# Shaping a minibinder against a DUF1904 protein

The target is a bacterial DUF1904 domain-containing protein, or possibly one domain of it.

Target sequence: MPYLRFKGFDEGFLRKLGPLVVEEFSRVAVVPPEVVKIELLNIVQITATPRSLEIFIFPRDQKKHDAIAATLAGILGRYGYDDVHIFFVLLSPSLYYKEGIPLNNVSWLP

The starting design, a 77-residue minibinder with three helices: GPLTPEQQAELYREALAYAAILERRKARNLRRIEAEARRRGDAEPSMDEVLAVHASNAELWREFWRRKVSPSQYDQG

Predicted structure:
Amino acid sequence: MPYLRFKGFDEGFLRKLGPLVVEEFSRVAVVPPEVVKIELLNIVQITATPRSLEIFIFPRDQKKHDAIAATLAGILGRYGYDDVHIFFVLLSPSLYYKEGIPLNNVSWLP
Amino acid sequence: GPLTPEQQAELYREALAYAAILERRKARNLRRIEAEARRRGDAEPSMDEVLAVHASNAELWREFWRRKVSPSQYDQG
């Protein structure tokens, strides 16, 4: 399920970094790499806004959320993207639908 | 069909153990390319060299999942 939605980033950069982000995220979140979706949102800033990364995921405990955020922030900082605001959008499997059927599987993690 | 809670817990433990093995492998390979870069006179490896190390680990991680679950069992989105 995870979606990683980036705002304020260069497309060429994200295409190059994508495999690294998939590897590190899937390792820390303990999910198959194949389910990790990276998307770039083209946005128009109305006020001054930082770059951001929205992480759509089924809930984990706080320690796991912290580890995911720290890992992604570390990757981005290594390549010159400091001060990226990272936040989680937590979804319920019972409210996530594929072909009209809710995904009833429990998260891989408690 | 869906995994039972017991099966999910076992898969999680196995995945954590394997992820730890892969992390040690990645750390070794990163140290190797860092040492090679220094021998070339570079301050650090190129981004492409780093990406190749991560890609190598990612392939093993994908294979672990393919062996442990069917596509329908792990496709959560």

The site on the target takes in a helical face with both nonpolar residues (L17, L20) and charged ones (K16, E23, E24, R27), the stretch from V30 to V35, and the C-terminal loop around W108. Every structure and outcome here comes from computation, not from an assay. Each round makes one or two substitutions in the binder, starting from the best design so far, and is judged against that design.

## The target's helical face

Round 1 pairs A19M in helix 1 with H54R in helix 2. Binder A19 only grazes target R27, while binder H54 rests on target L20 and E24 and hydrogen-bonds to target E23. Is this variant predicted to be affinity-enhancing, affinity-reducing or neutral?

Result: Affinity-reducing, by a large predicted margin, so the starting design stays. The methionine reaches target R27 and V30. The arginine lies against target L20 and forms salt bridges with target E23 and E24, but binder M47, N57 and W61 each lose a contact. The long arginine may unsettle helix 2, though neither substitution can be blamed alone.

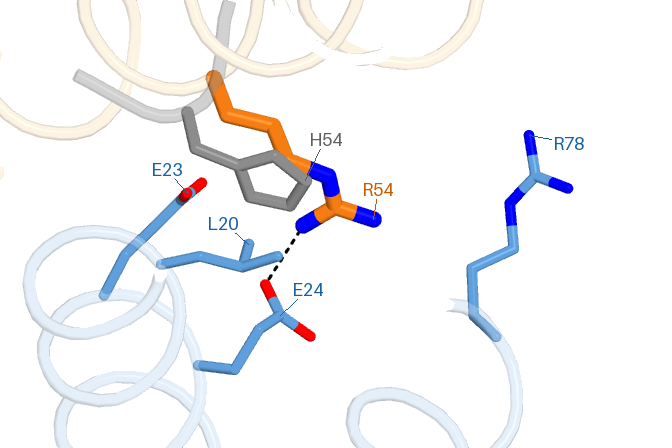
H54R beside target L20, E23, E24 and R78, with the old side chain in gray, the new one in orange and target residues in blue. Throughout, dashed lines are the polar contacts of just the one model drawn; some don't hold up in repeat predictions, and the text doesn't count them.

Round 2 makes N57D in helix 2, where the asparagine leans on target E23. Which way does the predicted affinity move?

Result: Nowhere much, and N57D is not kept. The aspartate forms a salt bridge with target R27 but sits near the negative target E23, which loses its bridge to binder K26. Attraction and repulsion plausibly cancel.

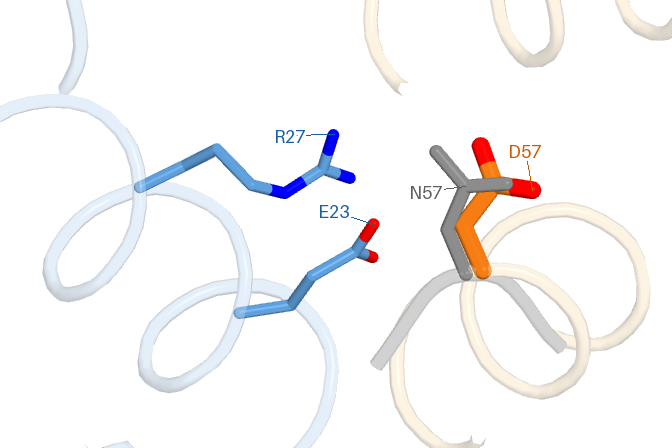
N57D with target E23 and R27.

Round 3 concerns binder M47 in helix 2, which nestles against target K16, L17 and Y79. How does M47Q look for predicted binding?

Result: Poor; computed binding deteriorates, and the methionine stays. Of those partners, glutamine retains only target Y79. A polar amide probably suits this largely nonpolar patch less well than methionine does.

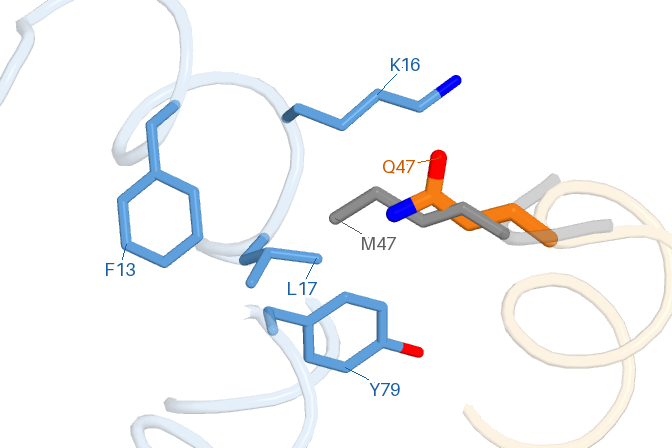
M47Q among target F13, K16, L17 and Y79.

## Around target R27 to E34

Round 4 combines E23W in helix 1 with Y74V in helix 3. Binder E23 forms a salt bridge with target R27, and binder Y74 lies against target P32. Which word fits the variant's predicted binding, stronger or weaker?

Result: Weaker in the prediction, so both are dropped. The tryptophan touches target R27 but cannot pair with its charge, and the valine meets target E34 instead of P32. The lost salt bridge, the lost ring against proline, or both could be responsible.

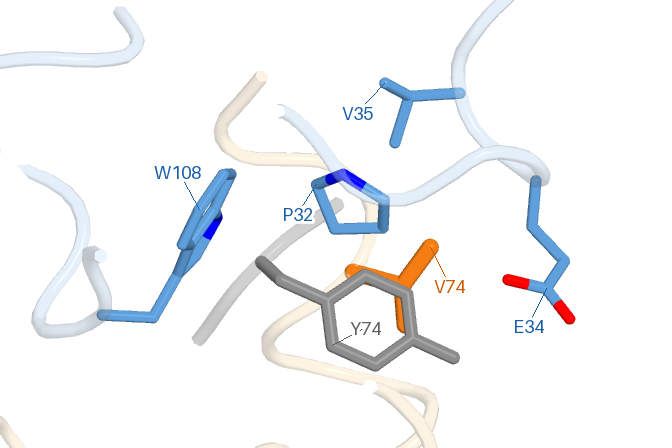
Y74V near target P32, E34, V35 and W108.

Round 5 makes W65M in helix 2. The tryptophan covers target V30, V31 and P32 and hydrogen-bonds to the V31 backbone. In modelled binding, is this an improvement or a regression over the best design so far?

Result: Neither; it performs on par, and the tryptophan stays. Methionine gives up the hydrogen bond and target V30 but touches target V31, P32 and W108. New nonpolar contact may offset the losses.

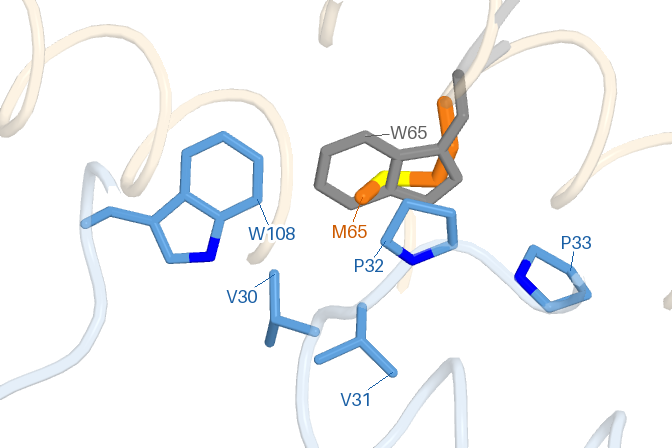
W65M with target V30, V31, P32, P33 and W108.

Round 6 returns to helix 1, where binder A19 scarcely reaches target R27. Does A19L represent an improvement in predicted binding?

Result: Yes, a predicted improvement, and A19L is carried forward. Leucine settles against target R27 and V30, probably filling space that alanine leaves empty, and binder W61 now meets target V30 too. Methionine reaches the same two residues in round 1, which casts suspicion on H54R there without proving it responsible.

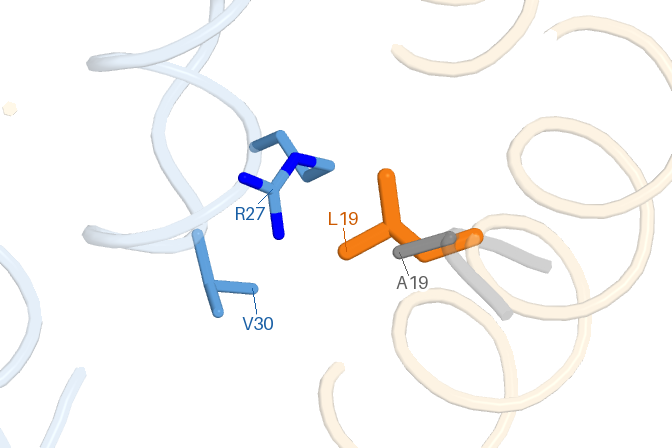
A19L next to target R27 and V30.

Round 7 pairs R62S in helix 2 with G77F at the binder's C-terminus. The arginine contacts target P33 and forms a salt bridge with target E34; the glycine only brushes target M1, P2, F58 and R60. Would the prediction class this pair as affinity-enhancing, affinity-reducing or neutral?

Result: Affinity-enhancing, as computed, and both join A19L in the best design so far. Serine stays against target P33 and hydrogen-bonds to target E34. Phenylalanine lies on target V31, P32 and W108, while its backbone hydrogen-bonds to target R60. Covering that nonpolar patch is a plausible source of the gain, but neither substitution is tested alone.

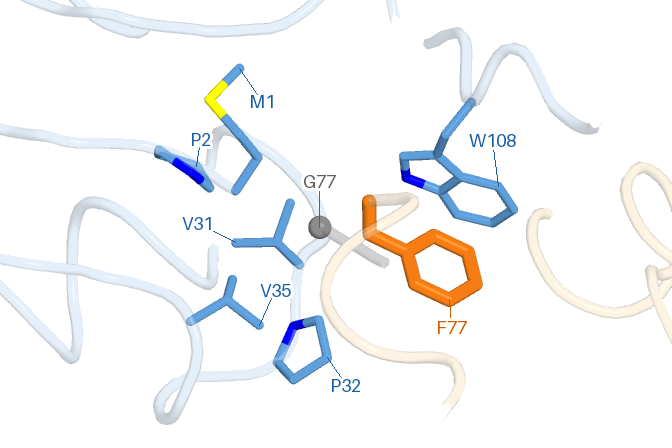
G77F among target M1, P2, V31, P32, V35 and W108.

## Along binder helices 1 and 2

Round 8 makes Y12L in helix 1, where the tyrosine now touches target V30, W108 and P110. In which direction does the computed affinity move?

Result: It stays about where it is, and Y12L is not kept. Leucine loses target V30 but holds W108 and P110, and binder Q8 gains a hydrogen bond to target S107. The aromatic ring appears dispensable.

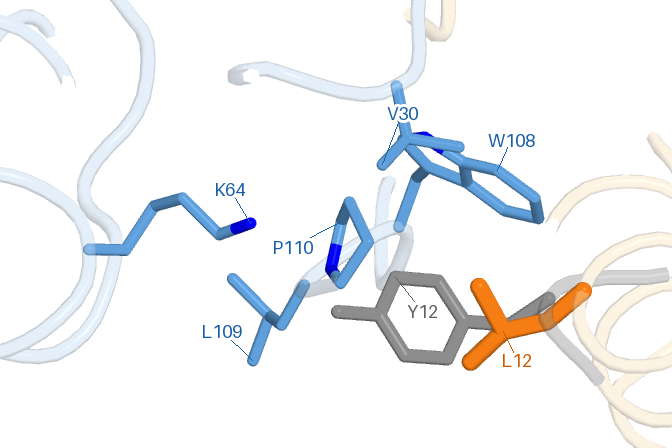
Y12L with target V30, K64, W108, L109 and P110.

Round 9 combines Y12L with E23D, also in helix 1. Binder Y12 starts from the same contacts, while binder E23 bridges to target R27 and lies near the like-charged target E23. How does the pair look for modelled binding?

Result: Unremarkable, with predicted binding about unchanged, so neither is kept. Leucine again meets target W108 and P110. The shorter aspartate hardly reaches target R27, losing the salt bridge but also escaping the repulsion, which may be an even trade.

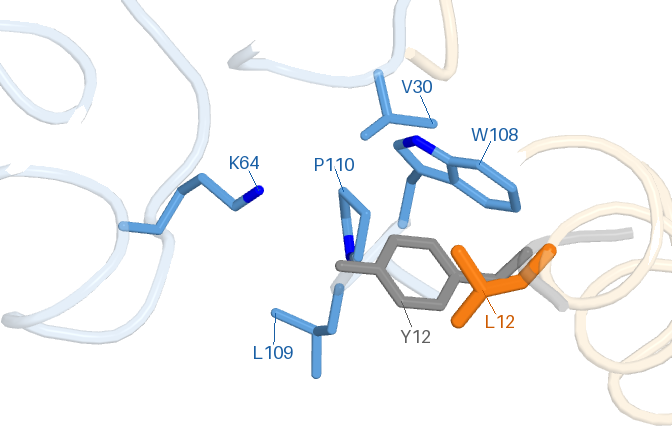
Y12L, from the pair with E23D, beside target V30, K64, W108, L109 and P110.

Round 10 makes L51P in helix 2, where the leucine sits against target K16, L17 and L20. Is binding expected to be stronger or weaker?

Result: Neither; the prediction is about equal, and the leucine stays. Proline makes only glancing contact with target K16, P19 and L20, while binder M47 picks up target F13. Since proline also tends to disrupt helices, the contacts do not readily explain this tolerance.

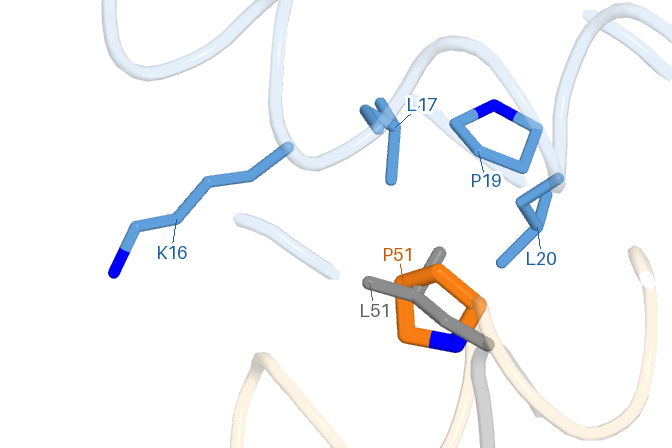
L51P near target K16, L17, P19 and L20.

Round 11 puts H54Y and W65F into helix 2. The histidine touches target L20, E23 and E24, with a hydrogen bond to that E23. The tryptophan spans target V30, V31, P32 and W108 and bonds to the V31 backbone. For predicted binding, is this an improvement or a regression?

Result: Neither; it comes out level and is set aside. Tyrosine keeps the histidine's neighbours, phenylalanine keeps target V31 and P32, and both hydrogen bonds disappear. Fit may matter more than those bonds at these positions.

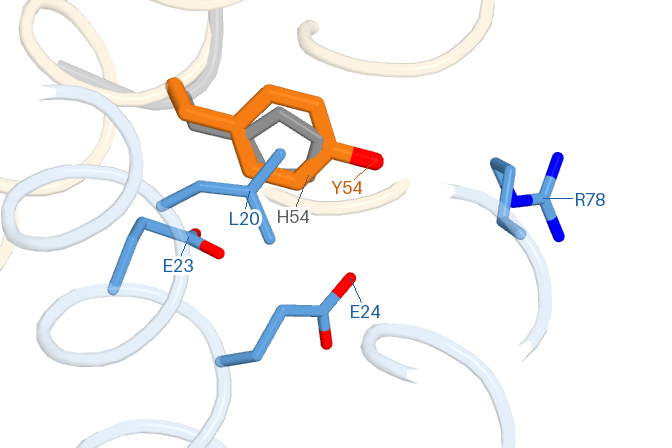
H54Y with target L20, E23, E24 and R78.

Round 12 makes Y12Q, replacing the helix 1 ring that rests on target V30, W108 and P110. Does this improve computed binding?

Result: No; predicted binding is neither better nor worse, and the tyrosine stays. Glutamine finds no lasting contact with the target. Together with Y12L, this suggests that the position contributes little.

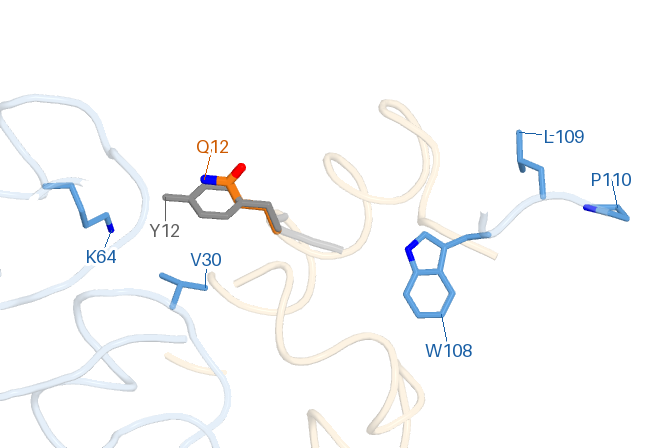
Y12Q with target V30, K64, W108, L109 and P110.

## The binder's tail and helix 2

Round 13 makes Q76K in helix 3, where the glutamine touches target V106. Is the expected effect affinity-enhancing, affinity-reducing or neutral?

Result: Neutral in the prediction, and Q76K is not kept. Lysine leaves target V106 and merely skims target F58 and L103, so the original contact is probably minor.

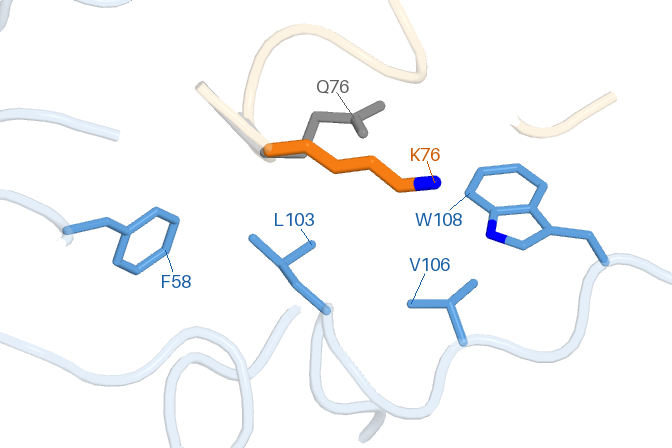
Q76K near target F58, L103, V106 and W108.

Round 14 turns to binder Y74 in helix 3, which now lies across target P32, E34 and V35. Where does predicted affinity go with Y74W?

Result: Nowhere appreciable, and the tyrosine stays. Tryptophan meets the same target residues, so its larger ring seems to find little extra to use.

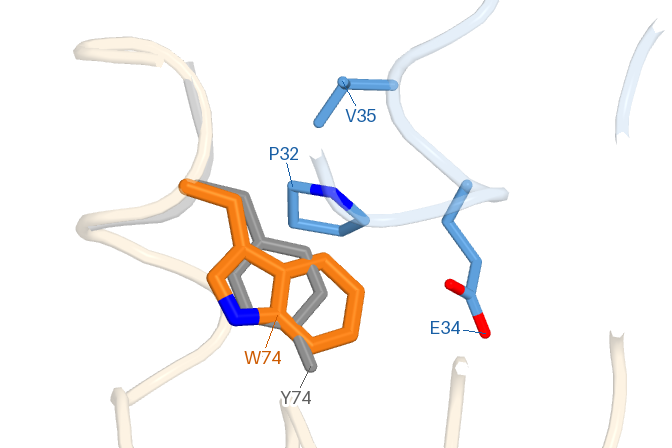
Y74W beside target P32, E34 and V35.

Round 15 replaces that same tyrosine, again starting against target P32, E34 and V35. How does Y74F look for computed binding?

Result: Unremarkable; predicted binding holds steady, and Y74F is not kept. Phenylalanine preserves these contacts without a hydroxyl, suggesting that the ring is sufficient.

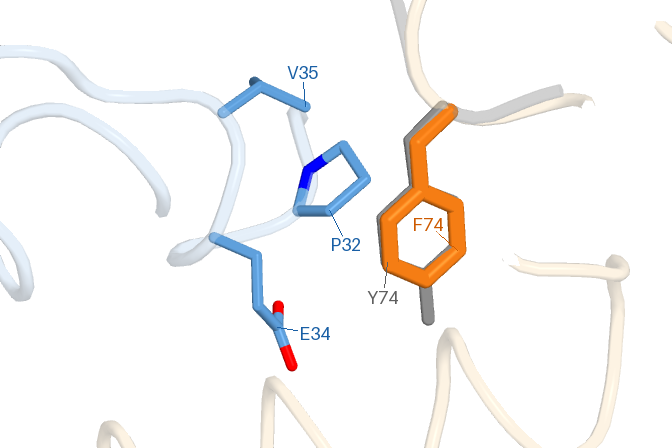
Y74F beside target P32, E34 and V35.

Round 16 pairs H54N with S62F in helix 2. The histidine contacts target L20, E23 and E24 and hydrogen-bonds to target E23; the serine touches target P33 and hydrogen-bonds to target E34. Is modelled binding stronger or weaker?

Result: Much weaker, as modelled, and both are dropped. Asparagine keeps only target L20, phenylalanine keeps only target P33, and both hydrogen bonds are gone. Binder K26 and N57 also lose close packing with target E23. Reduced contact with the target's glutamates is a likely cause, though the cost cannot be divided between the substitutions.

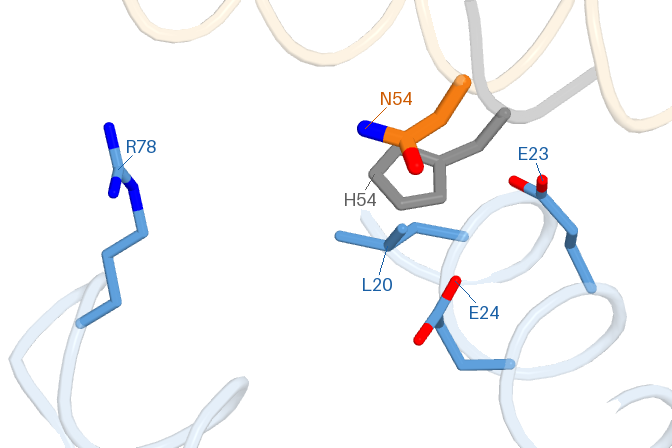
H54N with target L20, E23, E24 and R78.

Round 17 combines V50R in helix 2 with Q76I in helix 3. The valine lies at the fringe of target L20, R78 and Y79, and the glutamine touches target V106. Does predicted binding improve or regress from the best design so far?

Result: Neither; it is on par, and the pair is not kept. Isoleucine contacts target V106 and W108, forming a backbone-to-backbone hydrogen bond with the latter. The arginine, however, sits near the positive target R78, and binder W65, Y74 and D75 each lose a contact. These effects may balance.

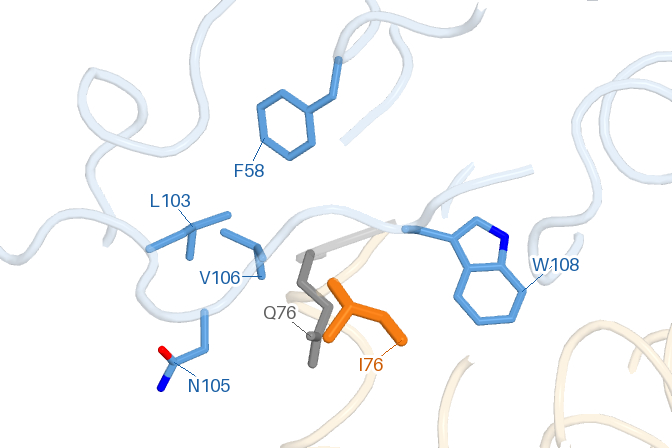
Q76I among target F58, L103, N105, V106 and W108.

## The whole interface

The best design overall comes from round 7 and carries A19L, R62S and G77F. It is predicted to bind far better than the starting design, and its interface is modelled with confidence.

Final sequence: GPLTPEQQAELYREALAYLAILERRKARNLRRIEAEARRRGDAEPSMDEVLAVHASNAELWSEFWRRKVSPSQYDQF

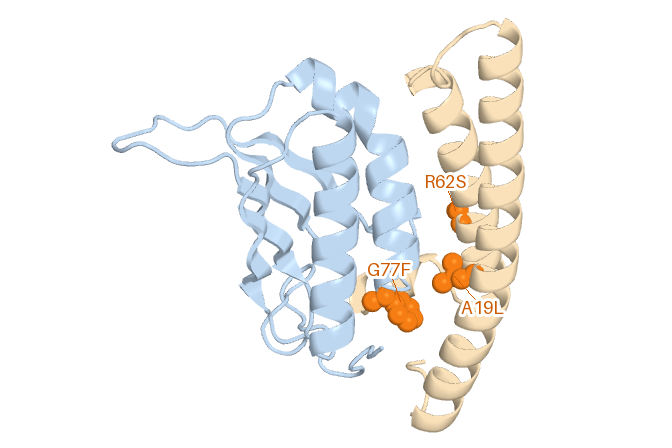
The final complex, with the target in pale blue, the binder in pale orange and the side chains that differ from the start as orange spheres.

On the target's helical face, the predictions favor nonpolar side chains at two binder positions: methionine at 47, against target K16, L17 and Y79, and leucine at 19, against target R27 and V30. At binder position 54, a ring such as histidine or tyrosine appears to suit target L20, E23 and E24, though that evidence comes from paired substitutions.

Around target V30 to V35 and W108, they favor broad nonpolar cover from the binder: a large hydrophobic residue at 65, an aromatic ring at 74, and phenylalanine at 77 together with serine at 62. Binder W61 and the salt bridges from binder K26, D48, R66 and D75 also belong to the modelled interface, but no round tests them. Binder positions 12, 51 and 76 tolerate the replacements tried.

The predictions argue against polar glutamine at binder position 47 and against the pairs A19M with H54R, H54N with S62F, and E23W with Y74V. Adding a charge beside a like charge on the target brings no predicted gain in the variants tried, even when it also makes a salt bridge.